The surface covered by this antibody Fv centers on a glycine-rich loop and the helix that follows it in the bacterial galactitol-specific IIB component of the phosphotransferase system (PTS). A threonine-bearing loop, a lysine on a nearby strand and a second helical segment border the site. All structures and binding effects described here are computed, and none is an experimental observation.

Target sequence: MKKYTVLVACGAGIATSTVVCERVENLLKDNSINAEVVQCKIAEVASRQEGADLIVSTTILPTTYSIPALSATSYITGIGMEALDQKIIDALNKTFVN

Starting design: VH: QITLKESGPTLVKPTQTLTLTCTVSGFSLTKAIMNWIRQPPGKALEWLGVITQYGKKLYNAAFMSRLTITKDNSKNQVVLTMNNMDPVDTATYYCARIALITESDAFDYWGQGTLVTVSS VL: DIQMTQSPSSLSASVGDRVTITCKASQDIYYALAWYQQKPGKAPKLLIYDASTRYTGVPDRFSGSGYGTDFTFTISSLQPEDIATYFCQQSEGDTLTFGQGTKLEIK

Modelled complex:
């Protein structure tokens, strides 16, 4: 069974990034997706993407990466959270051939 | 209208436990990141800790051995418990909310604060 | 912890003056900096977040700039109601920390 790795990339803000990580962890658990959520800084994403399947970012990313990236703005504002939930699920399903 | 209000004892004896309650209105604690911050008289503000909308807690390492933050979403209350109070803990205690539109952690709404004096 | 050092610790200026306050972080905090105004006996009010963005309702005479370790807060034309203490606050570190404050008085 493949274990997914989701990078949660944050620009600044320990409390805000903790909230996004917690939401993503709960989402993946509630959908029975075998995954690890890794919190990191934007500067770390380039070096960590090789071992990851998805990036969820609280801020504008400086470049395009080799794996999918999604904005976490909905989890901060509270608007459109369910749509972002589905985008995360869909991105991981497309990454895993099943 | 958004409001935050701290309540609890204003005088505490050394070694006693302080309990402060922040009562909020105008927003839901299920969508808010709530913090406790204190200001000793004439000194800088000190961040104590945070409770996220999902109930996760992060504490300032200097206080984490004696600090607990909890909340009750249905009562609109966030509670600070701080054990083993000392006269150096005399300060105005604030609850505050992290602004919803920032990329960093900034506090847009604060309670009025409550002065807690710790003395014999 | 990331230490925030403000300069000056106090300042006296005339109405209409340009006032500049600085904060220096002990390590890189990128743009994770906010500025607050606090009047005696009152809670702080947020003025600037993300180093340079004015919070809603804040007059345009208040501004912030900087990135990394060196940050500047400016009042372009001091008004009588601006008597207060001003603080910076960083949110990059695991512990949020505040500057010691700058007490602003009118001559």
């Amino acid at each position: 069974m493949k274990k997914y790795t989701v990078l949660v990339a944050c620009g600044a803000g320990i409390a805000t990034s903790t909230v996004v990580c917690e939401r993503v962890e709960n989402l993946l658990k509630d959908n029975s997706i075998n995954a690890e959520v890794v919190q990191c800084k934007i500067a770390e994403v380039a070096s960590r993407q090789e071992g990851a399947d998805l990036i969820v970012s609280t801020t504008i990313l400086p470049t395009t990466y080799s794996i999918p990236a999604l904005s976490a703005t909905s989890y901060i504002t509270g608007i459109g959270m369910e749509a972002l939930d589905q985008k995360i699920i869909d991105a991981l399903n497309k990454t895993f051939v099943n | 209208q958004i409001t935050l209000k701290e309540s609890g004892p204003t005088l505490v004896k050394p070694t006693q436990t302080l309990t402060l309650t922040c009562t909020v209105s105008g927003f839901s604690l299920t969508k808010a990141i709530m913090n406790w911050i204190r200001q000793p008289p004439g000194k800088a503000l000190e961040w104590l800790g945070v409770i996220t909308q999902y109930g996760k807690k992060l504490y300032n390492a200097a206080f984490m051995s004696r600090l607990t933050i909890t909340k009750d979403n249905s009562k609109n209350q966030v509670v600070l418990t701080m054990n083993n109070m000392d006269p150096v803990d005399t300060a105005t205690y604030y609850c505050a909310r992290i602004a919803l539109i920032t990329e960093s952690d900034a506090f847009d709404y604060w309670g009025q604060g409550t002065l807690v004096t710790v003395s014999s | 912890d990331i230490q925030m050092t403000q300069s000056p610790s106090s300042l006296s200026a005339s109405v209409g003056d340009r006032v500049t306050i600085t904060c220096k972080a002990s390590q890189d905090i990128y743009y994770a900096l906010a500025w607050y105004q606090q009047k005696p006996g009152k809670a702080p009010k947020l003025l600037i977040y993300d180093a340079s963005t004015r919070y809603t309702g804040v007059p345009d005479r208040f501004s912030g700039s900087g990135y990394g370790t060196d940050f500047t807060f400016t009042i372009s034309s001091l008004q009588p109601e601006d008597i207060a203490t001003y603080f910076c606050q960083q949110s990059e570190g695991d512990t949020l920390t505040f500057g010691q404050g700058t007490k602003l008085e009118i001559k």

Numbering is sequential along each chain and follows no antibody convention. The central target loop spans G11 to G13, and the helix begins at I14. Each candidate is made from, and compared with, the best design so far, called the incumbent.

## Candidate 1: light-chain D94W

Light-chain D94W is predicted to be deleterious. The CDR-L3 aspartate only grazes target I14, yet with tryptophan the Fv has no reliable placement. Added bulk or lost charge could be responsible.

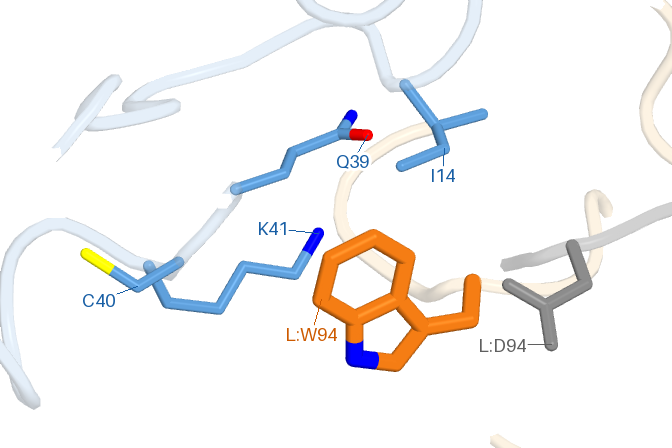
Light-chain D94W near target I14 and K41, with the old side chain gray, the new one orange and target residues blue. Here and below, any dashes link polar atoms that lie close in one sampled model; the discussion ignores those that don't recur across predictions.

## Candidate 2: heavy-chain D105L

Predicted affinity decreases with heavy-chain D105L. This CDR-H3 aspartate rests against target G13 and A15 and hydrogen-bonds to the backbone of I14, A15 and T16, as well as the T16 side chain. A carboxylate suits the free amide groups at the start of a helix. Leucine cannot accept their hydrogen bonds, which may explain why its binding mode is uncertain.

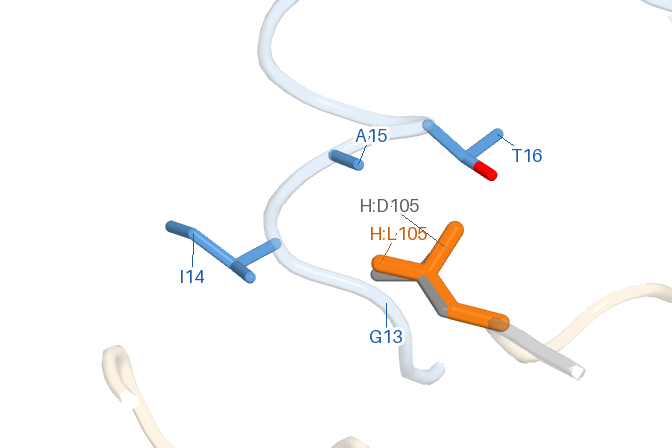
Heavy-chain D105L overlaid on the incumbent's pose, beside target G13 to T16.

## Candidate 3: heavy-chain L100G

Heavy-chain L100G is computed to be favorable and is carried forward. The CDR-H3 leucine only brushes target I76, and glycine lies just as lightly against I76 and T77. Elsewhere, heavy-chain I33 gains packing with target A15, and heavy-chain K56 with target E22. A smaller, more flexible residue may let the Fv settle against the helix.

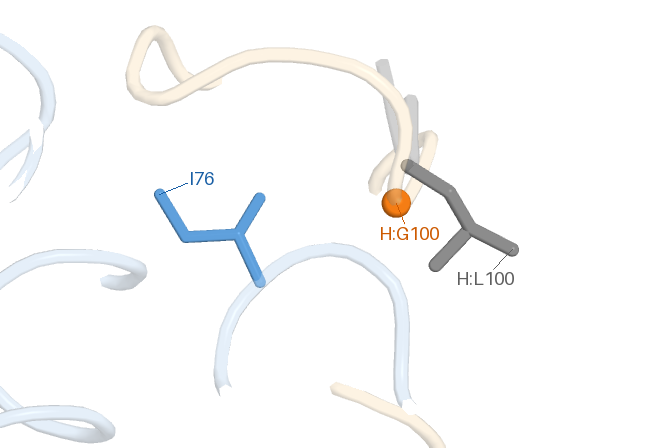
Heavy-chain L100G beside target I76.

## Candidate 4: mutations in CDR-H2, CDR-H3 and CDR-L3

Heavy-chain G55H+E103Q+D105W with light-chain D94V underperforms severely in silico, leaving no well-defined complex. In the incumbent, heavy-chain G55 and light-chain D94 merely skim target E22 and I14, respectively. Heavy-chain E103 hydrogen-bonds to target T58 and the G11 backbone, while heavy-chain D105 caps the helix. Losing that cap is a plausible cause, although the mutations cannot be separated.

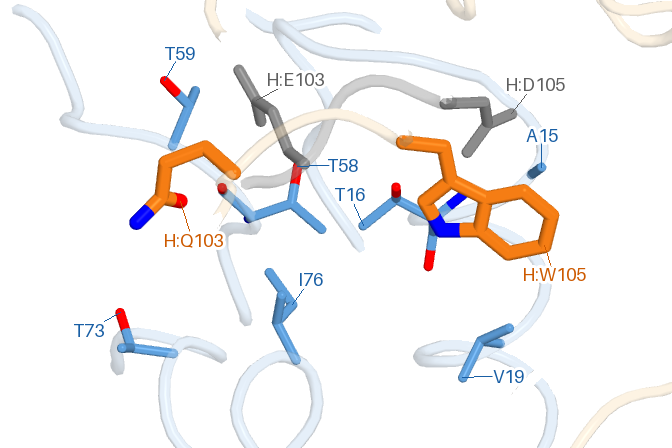
Heavy-chain E103Q+D105W among target A15, T16, T58 and T59.

## Candidate 5: heavy-chain L58N

Heavy-chain L58N is predicted to be strongly deleterious. The CDR-H2 leucine makes only marginal contact with target I14 and T18, but the asparagine variant cannot be placed with confidence. Such light contacts do not explain so large an effect, though a nonpolar side chain may be needed here.

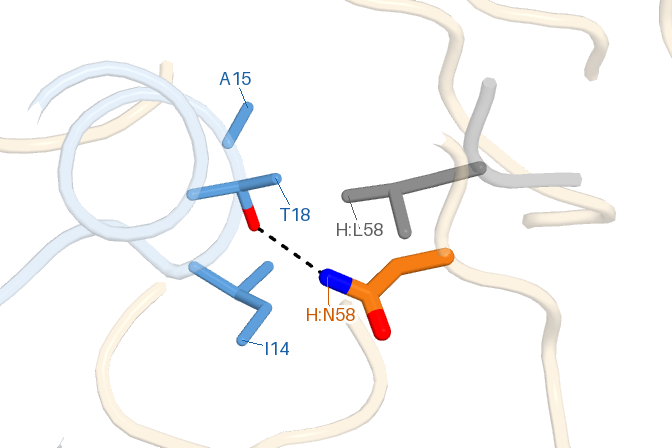
Heavy-chain L58N near target I14, A15 and T18.

## Candidate 6: light-chain S91D

With light-chain S91D, predicted affinity increases markedly, and this candidate becomes the incumbent. The CDR-L3 residue keeps its backbone-to-backbone hydrogen bond with target G13 and now also packs against it. Heavy-chain E103 gains contact with target A12, and the light-chain E92 backbone bonds to target K41. Aspartate forms no salt bridge of its own with the target, so the benefit may come from a closer fit around the loop.

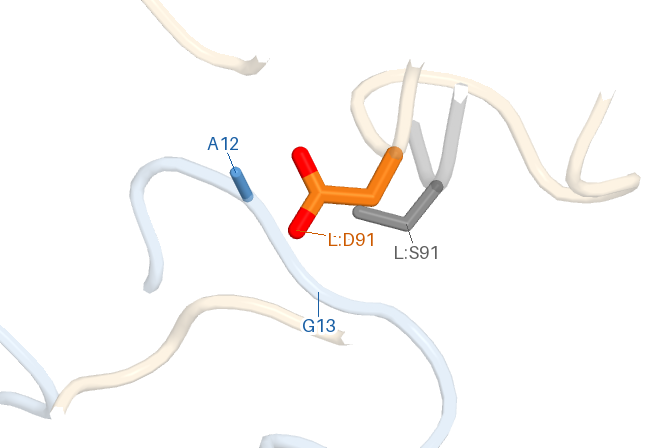
Light-chain S91D beside target A12 and G13.

## Candidate 7: mutations in CDR-H2, CDR-H3 and CDR-L3

Heavy-chain K56V+E103T+D105W with light-chain G93M is computed to be highly unfavorable. Light-chain G93 scarcely reaches target I14, but the replaced heavy-chain residues are well engaged: K56 with target T18 and E22, E103 with target G11, A12, T58 and T59, and D105 with the start of the helix. No dependable binding mode emerges, perhaps because several anchors change at once.

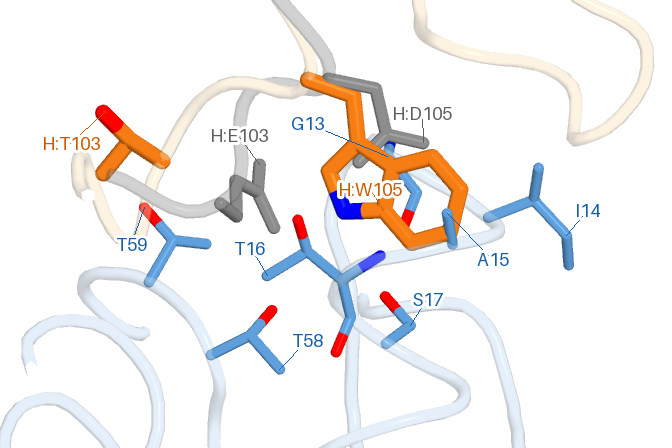
Heavy-chain E103T+D105W overlaid on the incumbent's pose, with target G13 to S17, T58 and T59.

## Candidate 8: heavy-chain K56L

Predicted affinity decreases sharply with heavy-chain K56L. The CDR-H2 lysine lies across target T18 and E22 and bonds to E22 through its backbone, whereas leucine retains only the E22 packing. Lysine's reach and its positive charge beside an acidic residue probably suit this face of the helix.

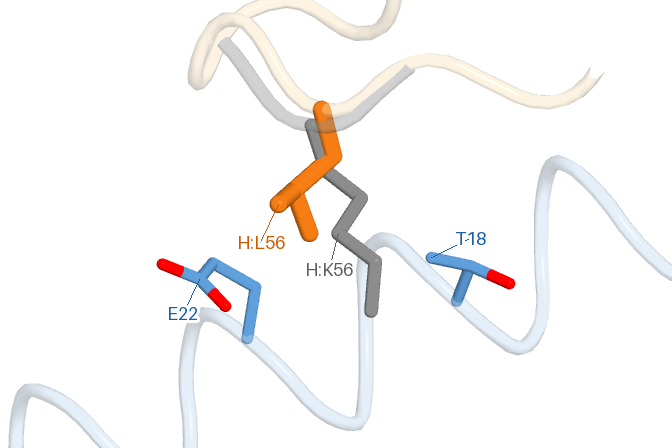
Heavy-chain K56L beside target T18 and E22.

## Candidate 9: light-chain G93S

Light-chain G93S is predicted to be neutral and is not retained. Both residues sit at the fringe of target I14. The heavy-chain E103 backbone gains a hydrogen bond to target T16, while packing is lost between heavy-chain L58 and target I14 and between light-chain D91 and target G13. These changes may offset one another.

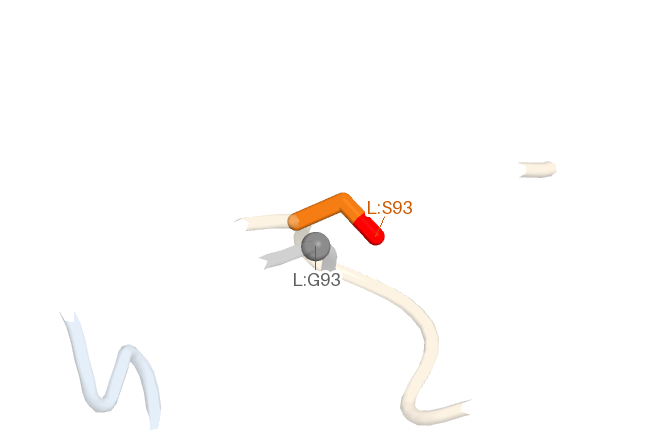
Light-chain G93S, with no target residue close enough to be drawn.

## Candidate 10: heavy-chain D105F

Heavy-chain D105F underperforms by a wide margin in silico, and its placement is unresolved. Phenylalanine offers no substitute for the aspartate's hydrogen bonds to target I14, A15 and T16. Nonpolar surface appears a poor exchange for the helix cap.

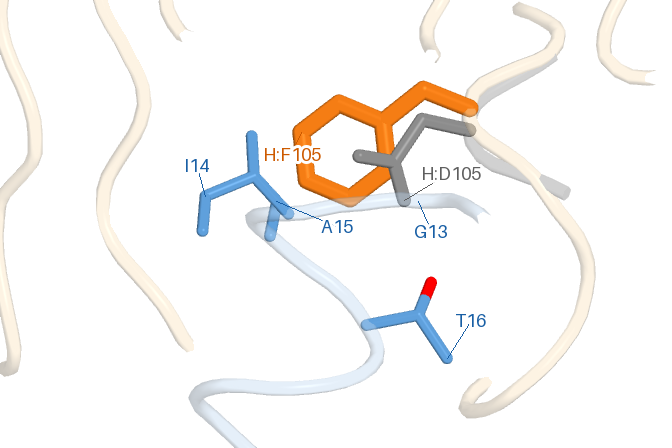
Heavy-chain D105F overlaid on the incumbent's pose, beside target G13 to T16.

## Candidate 11: light-chain D94Y

Light-chain D94Y is computed to be unfavorable. Tyrosine packs against target I14, which aspartate hardly reaches, and the heavy-chain E103 backbone gains a bond to target T16. However, heavy-chain L58 loses its own packing with target I14. Together with the tryptophan result, this suggests that an aromatic ring does not repay the loss of a small, charged residue.

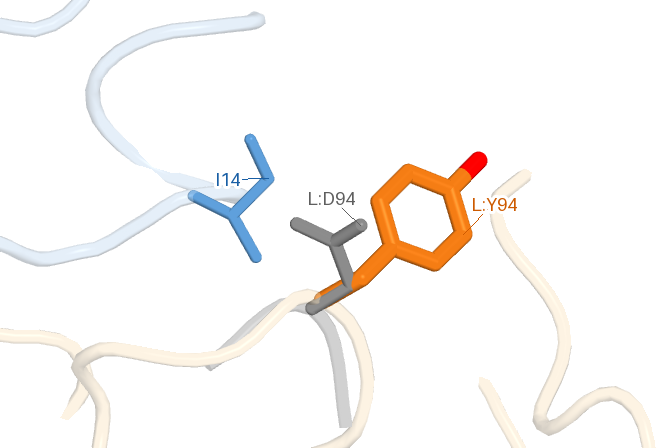
Light-chain D94Y beside target I14.

## Candidate 12: mutations in CDR-H2, CDR-H3 and CDR-L3

Heavy-chain Q53P+E103D with light-chain D91S+E92Y is predicted to be deleterious. Heavy-chain P53 preserves the contact with target V19. The shorter heavy-chain D103 keeps its hydrogen bonds and adds a backbone bond to target G13, but stops packing against G11 and T59.

Light-chain Y92 trades the salt bridge to target K41 for packing against G11 and K41, while the reversion to light-chain S91 loses both the bond and the packing with target G13. Light-chain Y31 and A32 gain contact with target A12, and heavy-chain L58 loses target I14. Undoing a favorable mutation may contribute, but no single cause is isolated.

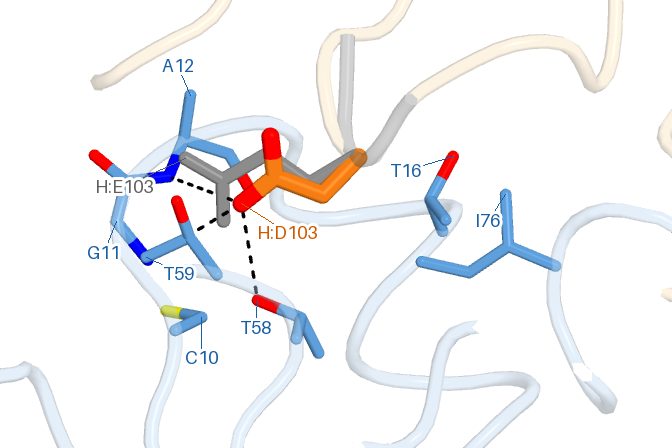
Heavy-chain E103D among target G11, A12, T58 and T59.

## Candidate 13: heavy-chain E103Q

Heavy-chain E103Q underperforms in silico. Glutamine keeps hydrogen bonds to target A12 and T58 and adds others to G13 and S17, but gives up the G11 backbone bond and T59 packing. The heavy-chain S104 backbone gains a bond to target T16, while the light-chain E92 backbone loses its bond to target K41. The negative charge may matter more than extra neutral hydrogen bonds.

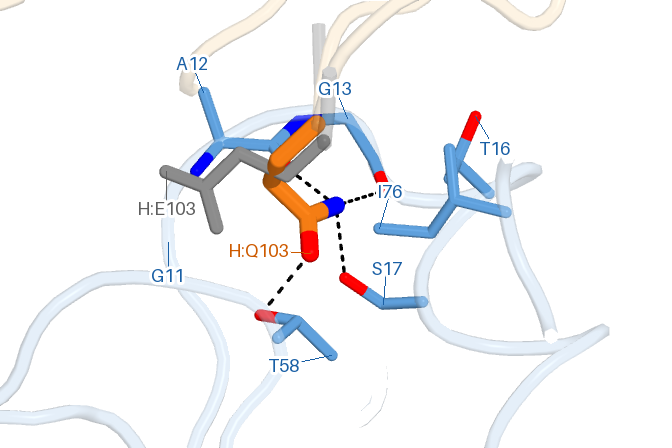
Heavy-chain E103Q among target G11 to G13, S17 and T58.

## Candidate 14: heavy-chain Q53Y

With heavy-chain Q53Y, predicted affinity decreases. Either side chain rests on target V19, but the neighboring heavy-chain Y54 now loses its contact with that valine. Adjacent aromatic rings may compete for the same small nonpolar patch.

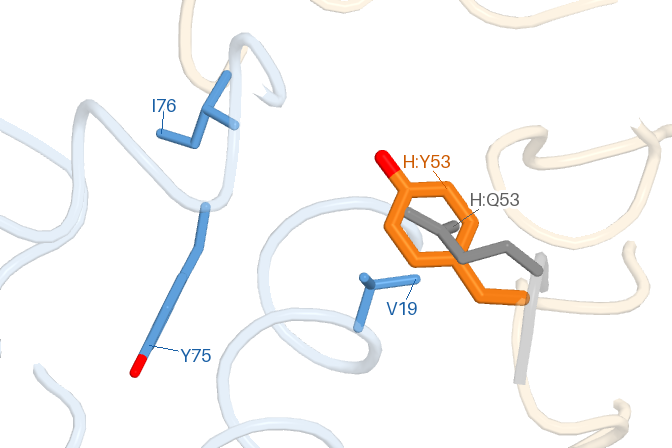
Heavy-chain Q53Y near target V19, Y75 and I76.

## Candidate 15: mutations in CDR-H2, CDR-H3 and CDR-L3

Heavy-chain Q53P+T102S+A106I with light-chain E92Y outperforms the incumbent in silico, and all four mutations are kept. Heavy-chain P53 still lies against target V19, and heavy-chain S102, like the threonine, only grazes target T16 and I76. Heavy-chain position 106 has no persistent target contact before or after. Light-chain Y92 keeps its backbone bond to target K41 and replaces the salt bridge with packing, as an aromatic ring can against a lysine's aliphatic stem.

The heavy-chain E103 backbone gains a bond to target T16, while heavy-chain I33, heavy-chain L58 and light-chain D91 lose packing with target A15, I14 and G13, respectively. These contacts do not clearly explain the gain. Heavy-chain Q53P and light-chain E92Y also occur in the unfavorable candidate 12, and credit belongs only to the combination.

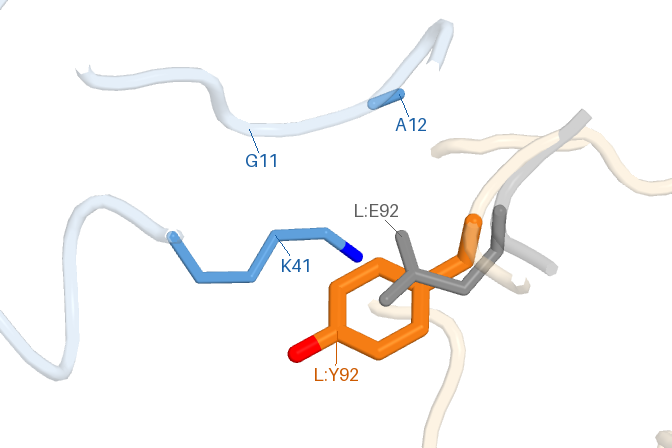
Light-chain E92Y near target G11, A12 and K41.

## Candidate 16: heavy-chain D105S

Heavy-chain D105S is predicted to be strongly deleterious. Serine stays loosely near target G13 to T16 but makes none of the aspartate's hydrogen bonds, and a new bond from heavy-chain Y54 to target R23 does not compensate. Polarity alone seems insufficient without the carboxylate's reach and charge.

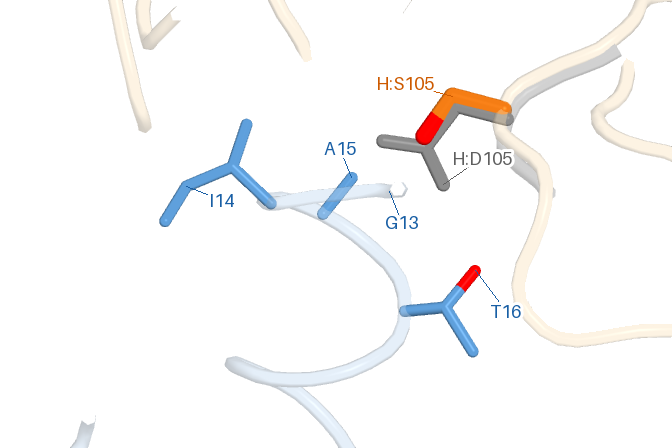
Heavy-chain D105S beside target G13 to T16.

## The resulting design

Candidate 15 is the best design overall: VH: QITLKESGPTLVKPTQTLTLTCTVSGFSLTKAIMNWIRQPPGKALEWLGVITPYGKKLYNAAFMSRLTITKDNSKNQVVLTMNNMDPVDTATYYCARIAGISESDIFDYWGQGTLVTVSS VL: DIQMTQSPSSLSASVGDRVTITCKASQDIYYALAWYQQKPGKAPKLLIYDASTRYTGVPDRFSGSGYGTDFTFTISSLQPEDIATYFCQQDYGDTLTFGQGTKLEIK

It carries heavy-chain Q53P+L100G+T102S+A106I and light-chain S91D+E92Y. It far outperforms the starting design in silico, and its interface is predicted with confidence.

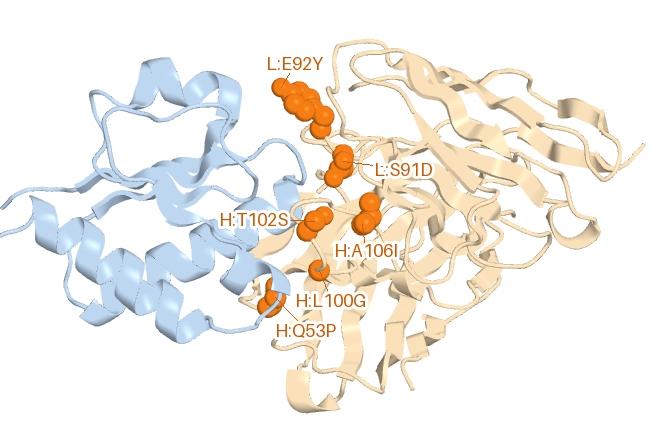
The final complex, with the target pale blue, the binder pale orange and side chains that differ from the start as orange spheres.

The predictions favor acidic side chains around the target's glycine-rich loop and first helical turn. Heavy-chain D105 caps target I14 to T16, heavy-chain E103 links target G11 and A12 with T58, and light-chain D91 sits at target G13. Along the helix, they favor lysine at heavy-chain 56 beside target E22 and leucine at heavy-chain 58 beside target T18, with heavy-chain Y54 left room to cover target V19. Glycine is preferred to leucine at heavy-chain 100, whereas heavy-chain P53, S102 and I106 and light-chain Y92 are supported only as a set.

The predictions argue against aromatic residues at light-chain 94, tyrosine at heavy-chain 53 and neutralizing heavy-chain E103. Most consistently, they argue against replacing heavy-chain D105, whether with an aliphatic, aromatic or small polar side chain.